Side-chain replacements in a nanobody modelled against Q9C0Y8

The surface that the nanobody covered on its target, the protein with UniProt accession Q9C0Y8, was made up of helices and neighbouring loops. All structures were computed rather than measured, and each verdict on binding was a prediction drawn from a modelled interface.

Target sequence: MSASHPGILHEYTERLVAFELVGKSNVTLTSNVTRSLLLFVGGLGDGLLTVPYVQELVNPLDEIGWSIVQVQTQSSYIGWGTGSLKRDDEDLHKAVDYFLHIGGADFSTRKIVLMGHSTGSQNVLYYLTQSILPNYLIAGIAQAPVSDREAAYQFNGKEKTKELVDWVKAEYLDKGLGNDVLPRSKVENFFGEVPTSANRCIDLTDVRGNDDFFSSDLSADDFAKTFGNLKEISGSTAHSQLILLMSERDEFVSPSTDKAQLLNRFRESIRPTTSNSSLSGIIPGATHNVGPKSSPEALKWLINQLITALRSFIDQ

Starting nanobody: EVQLVESGGGLVQPGGSLRLSCAASGFTFSDYYMAWYRQAPGKGRELVARISSGGRTYYADSVKGRFTISRDNAKNTLYLQMNSLRPEDTAVYYCARGTYSFLKGSEYDYWGQGTLVTVSS

A model of the two together, with the target as the first chain:
Amino acid sequence: MSASHPGILHEYTERLVAFELVGKSNVTLTSNVTRSLLLFVGGLGDGLLTVPYVQELVNPLDEIGWSIVQVQTQSSYIGWGTGSLKRDDEDLHKAVDYFLHIGGADFSTRKIVLMGHSTGSQNVLYYLTQSILPNYLIAGIAQAPVSDREAAYQFNGKEKTKELVDWVKAEYLDKGLGNDVLPRSKVENFFGEVPTSANRCIDLTDVRGNDDFFSSDLSADDFAKTFGNLKEISGSTAHSQLILLMSERDEFVSPSTDKAQLLNRFRESIRPTTSNSSLSGIIPGATHNVGPKSSPEALKWLINQLITALRSFIDQ
Amino acid sequence: EVQLVESGGGLVQPGGSLRLSCAASGFTFSDYYMAWYRQAPGKGRELVARISSGGRTYYADSVKGRFTISRDNAKNTLYLQMNSLRPEDTAVYYCARGTYSFLKGSEYDYWGQGTLVTVSS
Repeated sequence: MSASHPGILHEYTERLVAFELVGKSNVTLTSNVTRSLLLFVGGLGDGLLTVPYVQELVNPLDEIGWSIVQVQTQSSYIGWGTGSLKRDDEDLHKAVDYFLHIGGADFSTRKIVLMGHSTGSQNVLYYLTQSILPNYLIAGIAQAPVSDREAAYQFNGKEKTKELVDWVKAEYLDKGLGNDVLPRSKVENFFGEVPTSANRCIDLTDVRGNDDFFSSDLSADDFAKTFGNLKEISGSTAHSQLILLMSERDEFVSPSTDKAQLLNRFRESIRPTTSNSSLSGIIPGATHNVGPKSSPEALKWLINQLITALRSFIDQ
Repeated sequence: EVQLVESGGGLVQPGGSLRLSCAASGFTFSDYYMAWYRQAPGKGRELVARISSGGRTYYADSVKGRFTISRDNAKNTLYLQMNSLRPEDTAVYYCARGTYSFLKGSEYDYWGQGTLVTVSS
């Protein structure tokens, strides 16, 4: 359904934008009042207004002094096929830096929460583990932290996925052609019409590829290198929180995967242990993106968890 | 050109059995996951079963234990064995070729014309 959405389009770096949706208060991140933000990163193929629950968050967050901001990165829409988590992380750091400096005050009490949907969940975890965090980045939220490799196994088969990986390594990586786009006829049953580099294919589909954070067959030692390596907030006595929100009916997760057990394995690996949020959980009745096929209570549950979290961060 | 041609539908009494077939041509059958969908009069299409290129299966709750999806990659043919048929299984059954993309997840880009299954006493 077509609609107009009131908001502010921020150019946070050359050619990249973030869209701040405006709620009923008409207060924005450029207003002369303290206002915090939930910076939202979609998954593969996502861009502005593509994740259905984002619209529903605008007014609940507005009521507690938070803006929701949808970020476009170089990987948005079809750009992901030639990107990487590292490139996404660079874009997100530019967005965070931009929002720390708008509104006139350079010592803003503004708080930032980075939230990701699907592959955006890998962006969140990557961001929290790479370097000392900015003073005001107090939490990450990963909604639908799903293994892309295990999804490929579920739909295309484990052996077919391994054959693809071996072929890409032999014909591209071993020849120094990692940035080359793979021929569509060889990969369309994995990537459709999205131009996909050899490096990106390996990131998504190889065991311990650069995106491979959430696979159920990874070891505790593997999780220790990611979940166990969250960085401290610079100049703060608080540690960044990590909230993990799995969708109960996620169509990209194999029916054989025990989501509660997998979530527990992720949470037990989180270090520092004070970053392991009790607000993590499984969204009842939710599909992958908490879309219209979700049960009616799914969206309400998600909103409640987010509001509970964001209110708790105001008190810090 | 991708073609999917279903056969094996017909009239059957409750408790009976039917075996549906889908002949595939115009593509490398073994590279794709395949599915059976059905559409009852006045309703949307619903997933019945799917099978990966490697043989892993999924079934809708309404048919689990009664229906069996299988494939013969050498013959480029998809099958649905339907046992213990009920009146609510009455529908047009469609064969569909799946594409998985990280952009859209599982999608079906080609569909057969369908074969009618009527379960009535």

Residues were numbered sequentially along each chain, not by an antibody scheme. Each step altered the parent sequence, the best binder up to that point.

The first step changed tyrosine 33 to methionine in CDR1, the first of the binder's three recognition loops, and scored as poorly as the start. Neither design had a reliable placement on the target, so Tyr33 stayed.

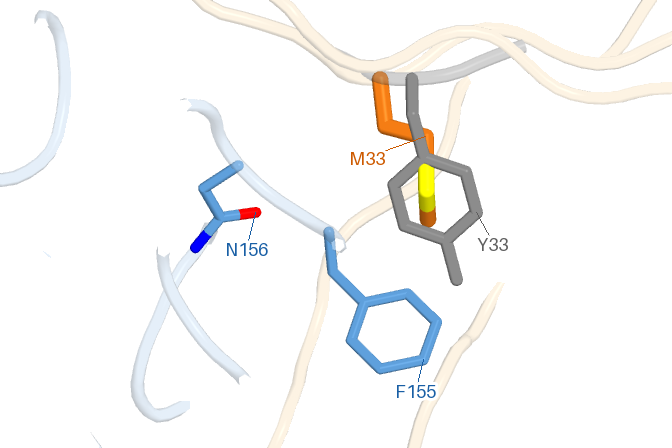
Tyrosine 33 to methionine, with the old side chain gray, the new one orange, and target residues Phe155 and Asn156 blue. Here and below, any dashes link polar atoms that lie close in one sampled model; the text follows the consensus of the predictions, so the two can differ.

In CDR3, changing glycine 98 to proline, tyrosine 100 to phenylalanine and leucine 103 to tyrosine made no difference. Proline would tend to stiffen the loop, but the binder's position remained uncertain and the replacements were dropped.

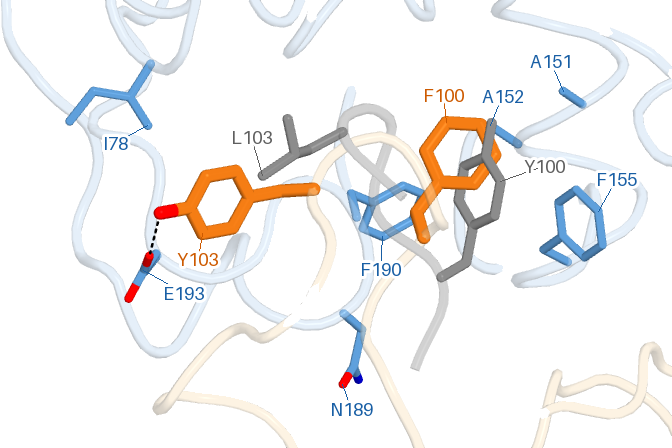
Tyrosine 100 to phenylalanine and leucine 103 to tyrosine, with target residues including Ile78, Phe155 and Phe190.

Leucine 103 to threonine, alone, scored level with the start but was carried forward as the parent sequence. The smaller, more polar side chain brought no dependable contacts.

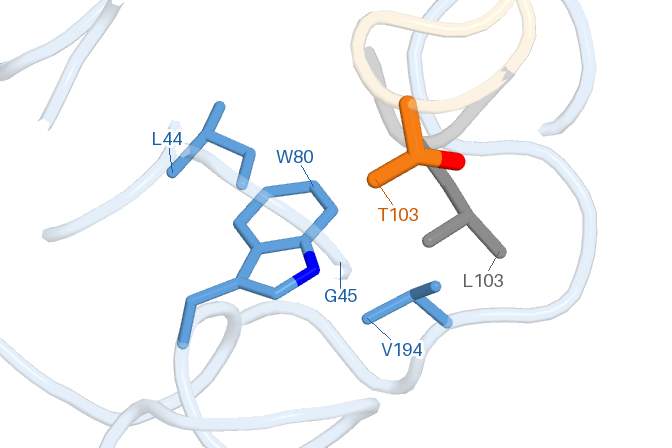
Leucine 103 to threonine, with target Leu44, Gly45, Trp80 and Val194.

The next step paired threonine 103 to serine with serine 106 to tyrosine and scored equally poorly. Trimming one CDR3 side chain while enlarging another left the docking unresolved, and neither was kept.

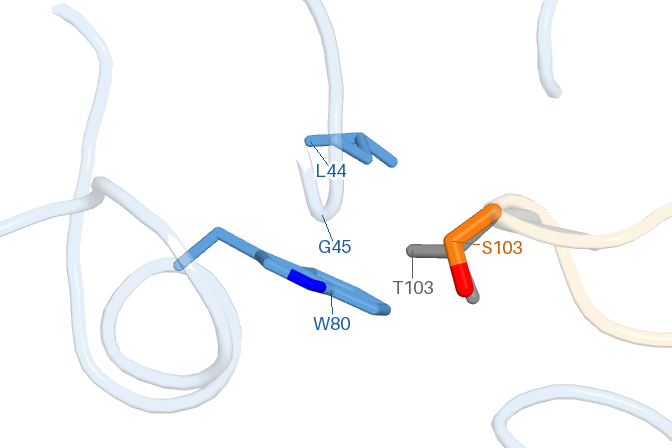
Threonine 103 to serine, with target Leu44, Gly45 and Trp80.

Tyrosine 100 to phenylalanine, phenylalanine 102 to arginine and threonine 103 to serine together tied with the parent sequence. With a positive charge in place of a ring in CDR3, the binder still had no credible position, and the set was discarded.

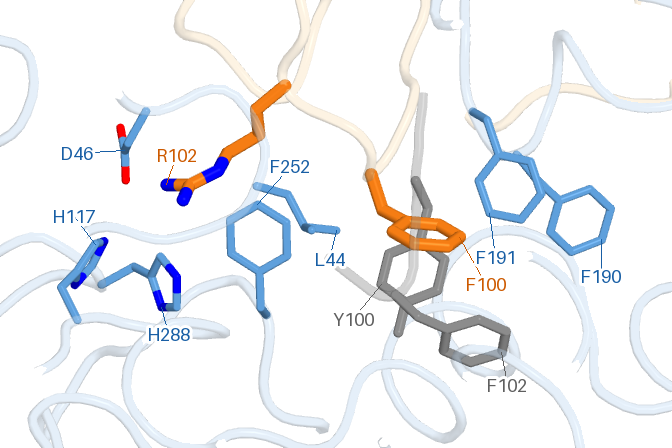
Phenylalanine 102 to arginine and tyrosine 100 to phenylalanine, the old binder laid onto the new pose, with target residues including Asp46, Phe190 and Phe191.

Changing threonine 103 to tyrosine left the score as poor as before. An aromatic side chain here defined the interface no more clearly than leucine or threonine had, and Thr103 remained.

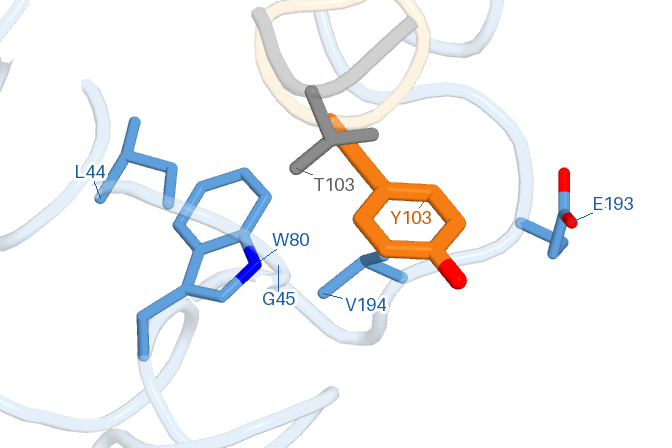
Threonine 103 to tyrosine, with target residues including Leu44, Trp80 and Glu193.

The seventh step combined arginine 56 to aspartate in CDR2 with threonine 99 to arginine, tyrosine 100 to phenylalanine, phenylalanine 102 to methionine and threonine 103 to serine in CDR3. It scored far above the parent sequence and replaced it. The binder now had a defined position, with its Phe100 against target Ala151, Ala152 and Phe155, a nonpolar helical patch suited to an aromatic ring. Its Met102 lay against target Asp148, Phe191 and Leu204 and made a backbone-to-backbone hydrogen bond with Phe190. Binder Ser103 touched target Leu44 and Trp80, binder Asp56 hydrogen-bonded to the backbone of target Lys158, and Arg99 found no lasting partner.

No single replacement could be credited. Phe100 and Ser103 had appeared without benefit alongside Arg102, which suggested that they needed a flexible nonpolar residue at 102, the changes at 56 and 99, or both.

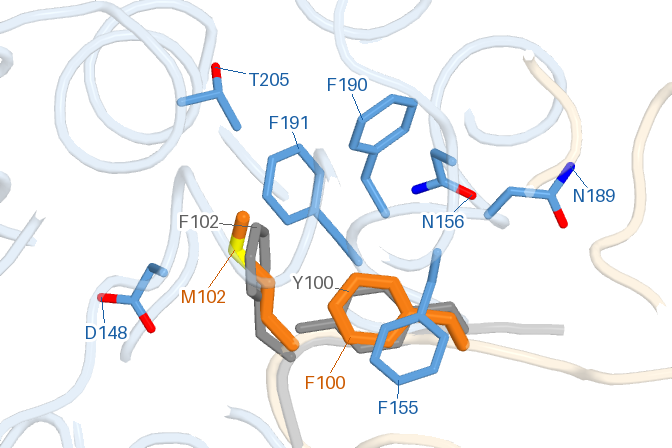
Phenylalanine 102 to methionine and tyrosine 100 to phenylalanine, with target residues including Asp148, Phe155, Phe190 and Phe191.

Next came aspartate 56 to glutamate, arginine 99 to valine, methionine 102 to isoleucine, serine 103 to alanine and lysine 104 to arginine, which together scored slightly above the parent sequence and were retained. The binder's longer Glu56 kept the bond to target Lys158 and also reached Gly157. Its Ile102 preserved methionine's contacts except with target Leu204, and its Ala103 touched the same residues as serine had. Position 99 still lacked a stable contact, and binder Arg104, like the lysine, only grazed target Phe252. These modest shifts did not clearly explain the gain.

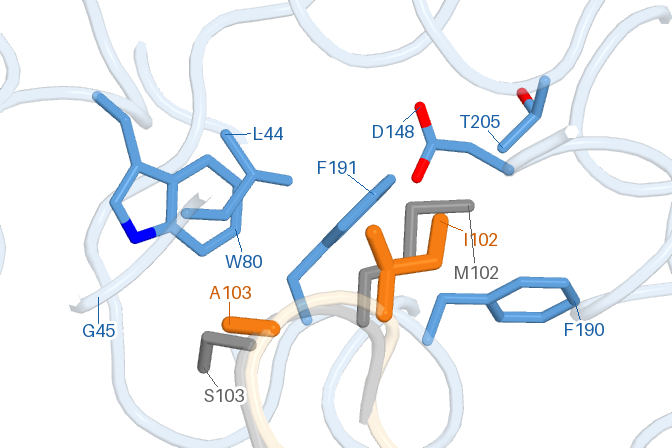
Methionine 102 to isoleucine and serine 103 to alanine, with target residues including Leu44, Trp80, Asp148 and Phe191.

Alanine 103 to proline scored slightly below the parent sequence and was not kept. Proline maintained the packing against target Leu44 and Trp80 and added Phe191, so the contacts did not account for the decline. Its ring may have constrained the CDR3 backbone unfavorably.

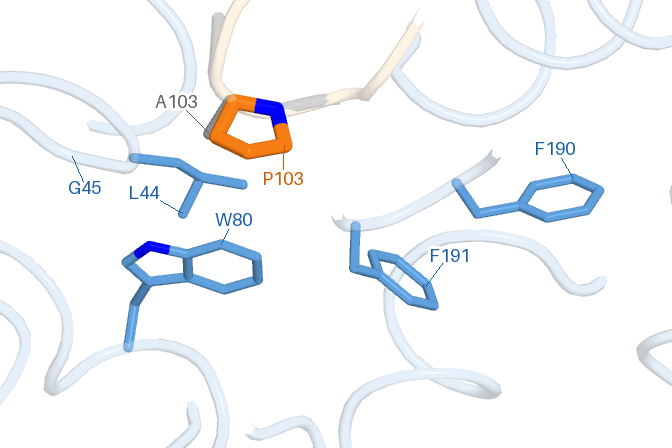
Alanine 103 to proline, with target residues including Leu44, Trp80 and Phe191.

With serine 52 to asparagine in CDR2 and alanine 103 to glutamine in CDR3, the design scored above the parent sequence and succeeded it. Binder Ser52 had simply rested on target Phe155, whereas Asn52 also hydrogen-bonded to the backbone of Tyr153 and Gln154. Binder Gln103 packed against target Leu44 and Gly45 and hydrogen-bonded to Trp80, which alanine had only touched. Elsewhere, hydrogen bonds were lost from binder Ser30, Asp31 and Glu56 to target Lys160, Asn189 and Lys158, respectively. The new amides, able both to donate and to accept hydrogen bonds, apparently outweighed those losses, although their separate contributions were unknown.

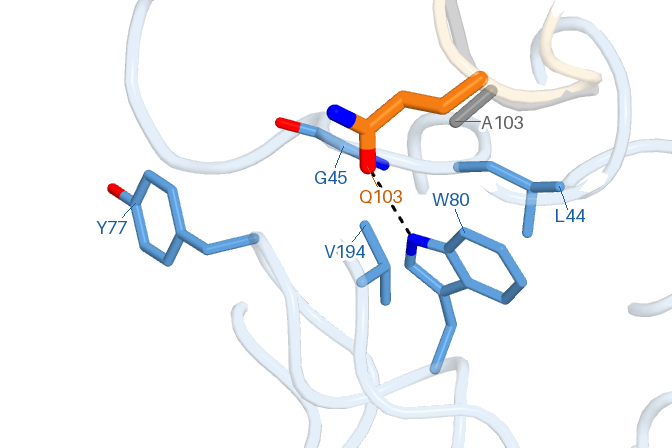
Alanine 103 to glutamine, with target residues including Leu44, Gly45 and Trp80.

Serine 53 to histidine in CDR2, made with phenylalanine 100 to aspartate, scored below the parent sequence and was rejected. Binder His53 lay against target Lys160 but gave up serine's hydrogen bond to the Asn156 backbone. Binder Asp100 left the patch formed by target Ala151, Ala152 and Phe155, instead making backbone hydrogen bonds with Glu188 and Asn189 and touching Phe191 and Gly192. The binder's Asp31 and Tyr32 gained hydrogen bonds, but its Asn52 lost those to the target backbone and its Ser101 came away from target Phe191. The new polar contacts probably failed to compensate for the lost aromatic packing and CDR2 bonds, though either replacement could have been responsible.

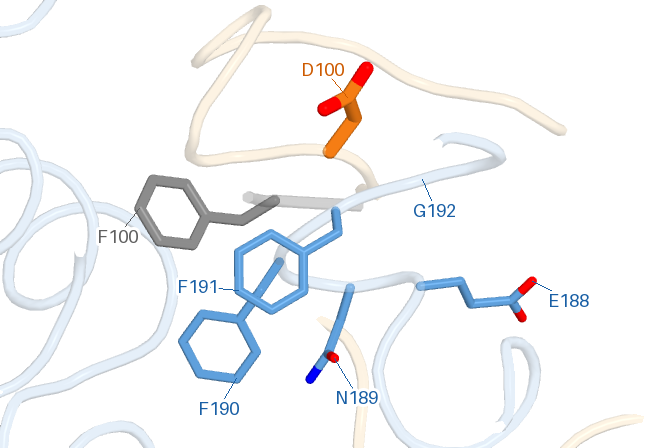
Phenylalanine 100 to aspartate, the old binder laid onto the new pose, with target Glu188 through Gly192.

A variant carrying arginine 50 to histidine and glutamate 56 to valine in CDR2, plus glutamine 103 to serine, also scored below the parent sequence, which stood. Binder Arg50 had hydrogen-bonded to target Gln154 and lain against Phe155, but the shorter histidine merely brushed Phe155. Binder Ser103 touched target Leu44 and Trp80 without glutamine's hydrogen bond, while Val56 gave up only a marginal contact with target Tyr153. Reduced reach at 50 and 103 was a plausible cause, despite new CDR1 contacts with target Glu188 and Asn189.

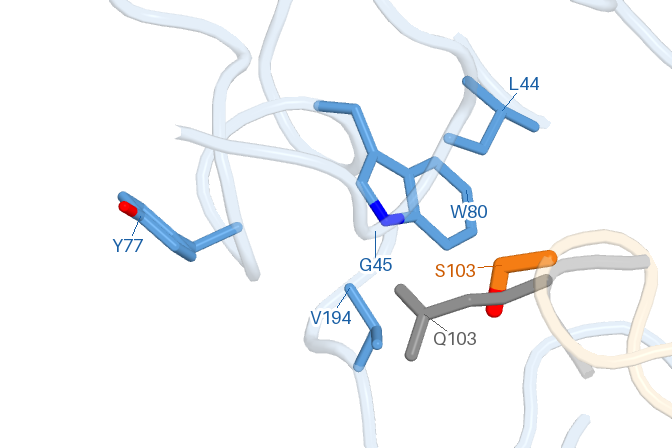
Glutamine 103 to serine, with target residues including Leu44, Gly45 and Trp80.

Asparagine 52 to serine, isoleucine 102 to leucine and glutamine 103 to serine put the score slightly below that of the parent sequence and were set aside. The serines lost the amides' hydrogen bonds to target Tyr153, Gln154 and Trp80. Binder Leu102 kept target Phe190 and Phe191 as partners and exchanged Leu44 for Asp148 and Leu204. New backbone hydrogen bonds from binder Ser30, Asp31 and Ser53 may have softened the loss.

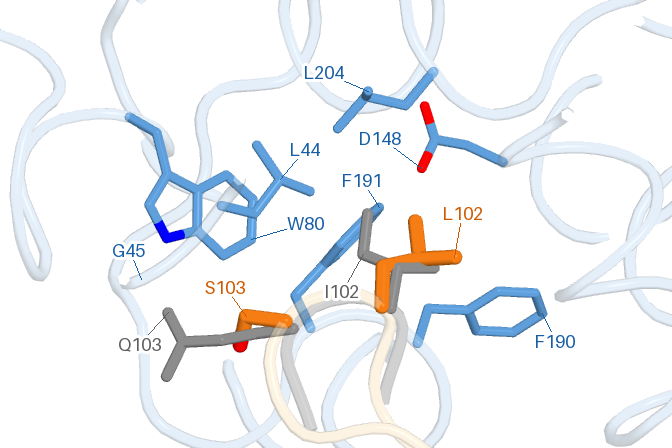
Isoleucine 102 to leucine and glutamine 103 to serine, with target residues including Leu44, Trp80, Phe191 and Leu204.

Arginine 50 to tyrosine, paired with isoleucine 102 to leucine, scored about level with the parent sequence and was not adopted. Binder Tyr50 reproduced arginine's hydrogen bond to target Gln154 and its packing against Phe155. Binder Leu102 made the same exchange as before, and the bonds from its neighbours in CDR1, Ser30 and Asp31, returned. Both replacements seemed tolerated, which hinted that the serines had caused the preceding decline.

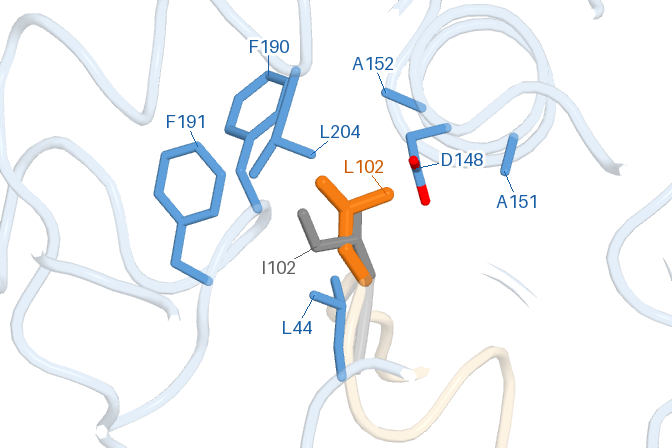
Isoleucine 102 to leucine, with target residues including Leu44, Asp148, Phe191 and Leu204.

The best design overall came from the tenth step and differed from the start by Asn52, Glu56, Val99, Phe100, Ile102, Gln103 and Arg104. It scored far above the starting nanobody, although its interface was predicted with only moderate confidence.

Final nanobody: EVQLVESGGGLVQPGGSLRLSCAASGFTFSDYYMAWYRQAPGKGRELVARINSGGETYYADSVKGRFTISRDNAKNTLYLQMNSLRPEDTAVYYCARGVFSIQRGSEYDYWGQGTLVTVSS

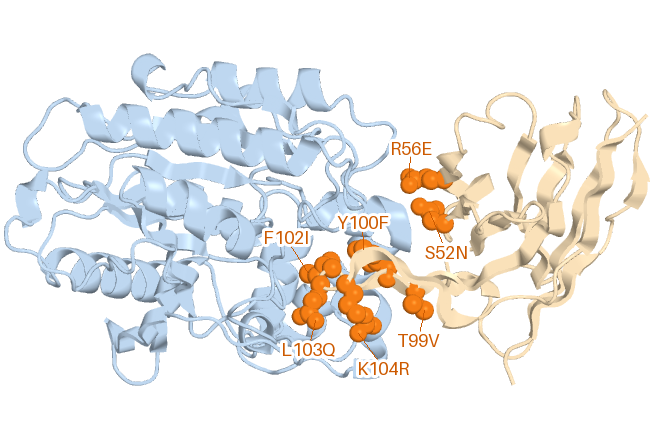
The final complex, with the target pale blue, the binder pale orange and the side chains that differ from the start as orange spheres.

Taken together, the predictions favored a binder that covered the target's Phe155 and Phe191 and placed hydrogen bonds around them. Binder Tyr33, Arg50, Asn52, Phe100 and Ser106 gathered on the first ring, and Ser101 and Ile102 on the second. Salt bridges joined binder Asp31 to target Lys160 and binder Arg104 to target Glu193, while binder Tyr58 rested on target Pro255.

In CDR3, the favored designs carried phenylalanine at 100, a nonaromatic hydrophobic residue such as isoleucine, leucine or methionine at 102, and glutamine at 103 to bond with target Trp80. In CDR2, they had arginine or tyrosine at 50, long enough to reach target Gln154, with Asn52 and Ser53 bonding to the target backbone. The predictions mildly disfavored proline at 103, and weighed against combinations that put aspartate at 100 or shortened the polar side chains at 50, 52 and 103. Most of these preferences were inferred from replacements made together, and so applied more firmly to the combinations than to any one residue.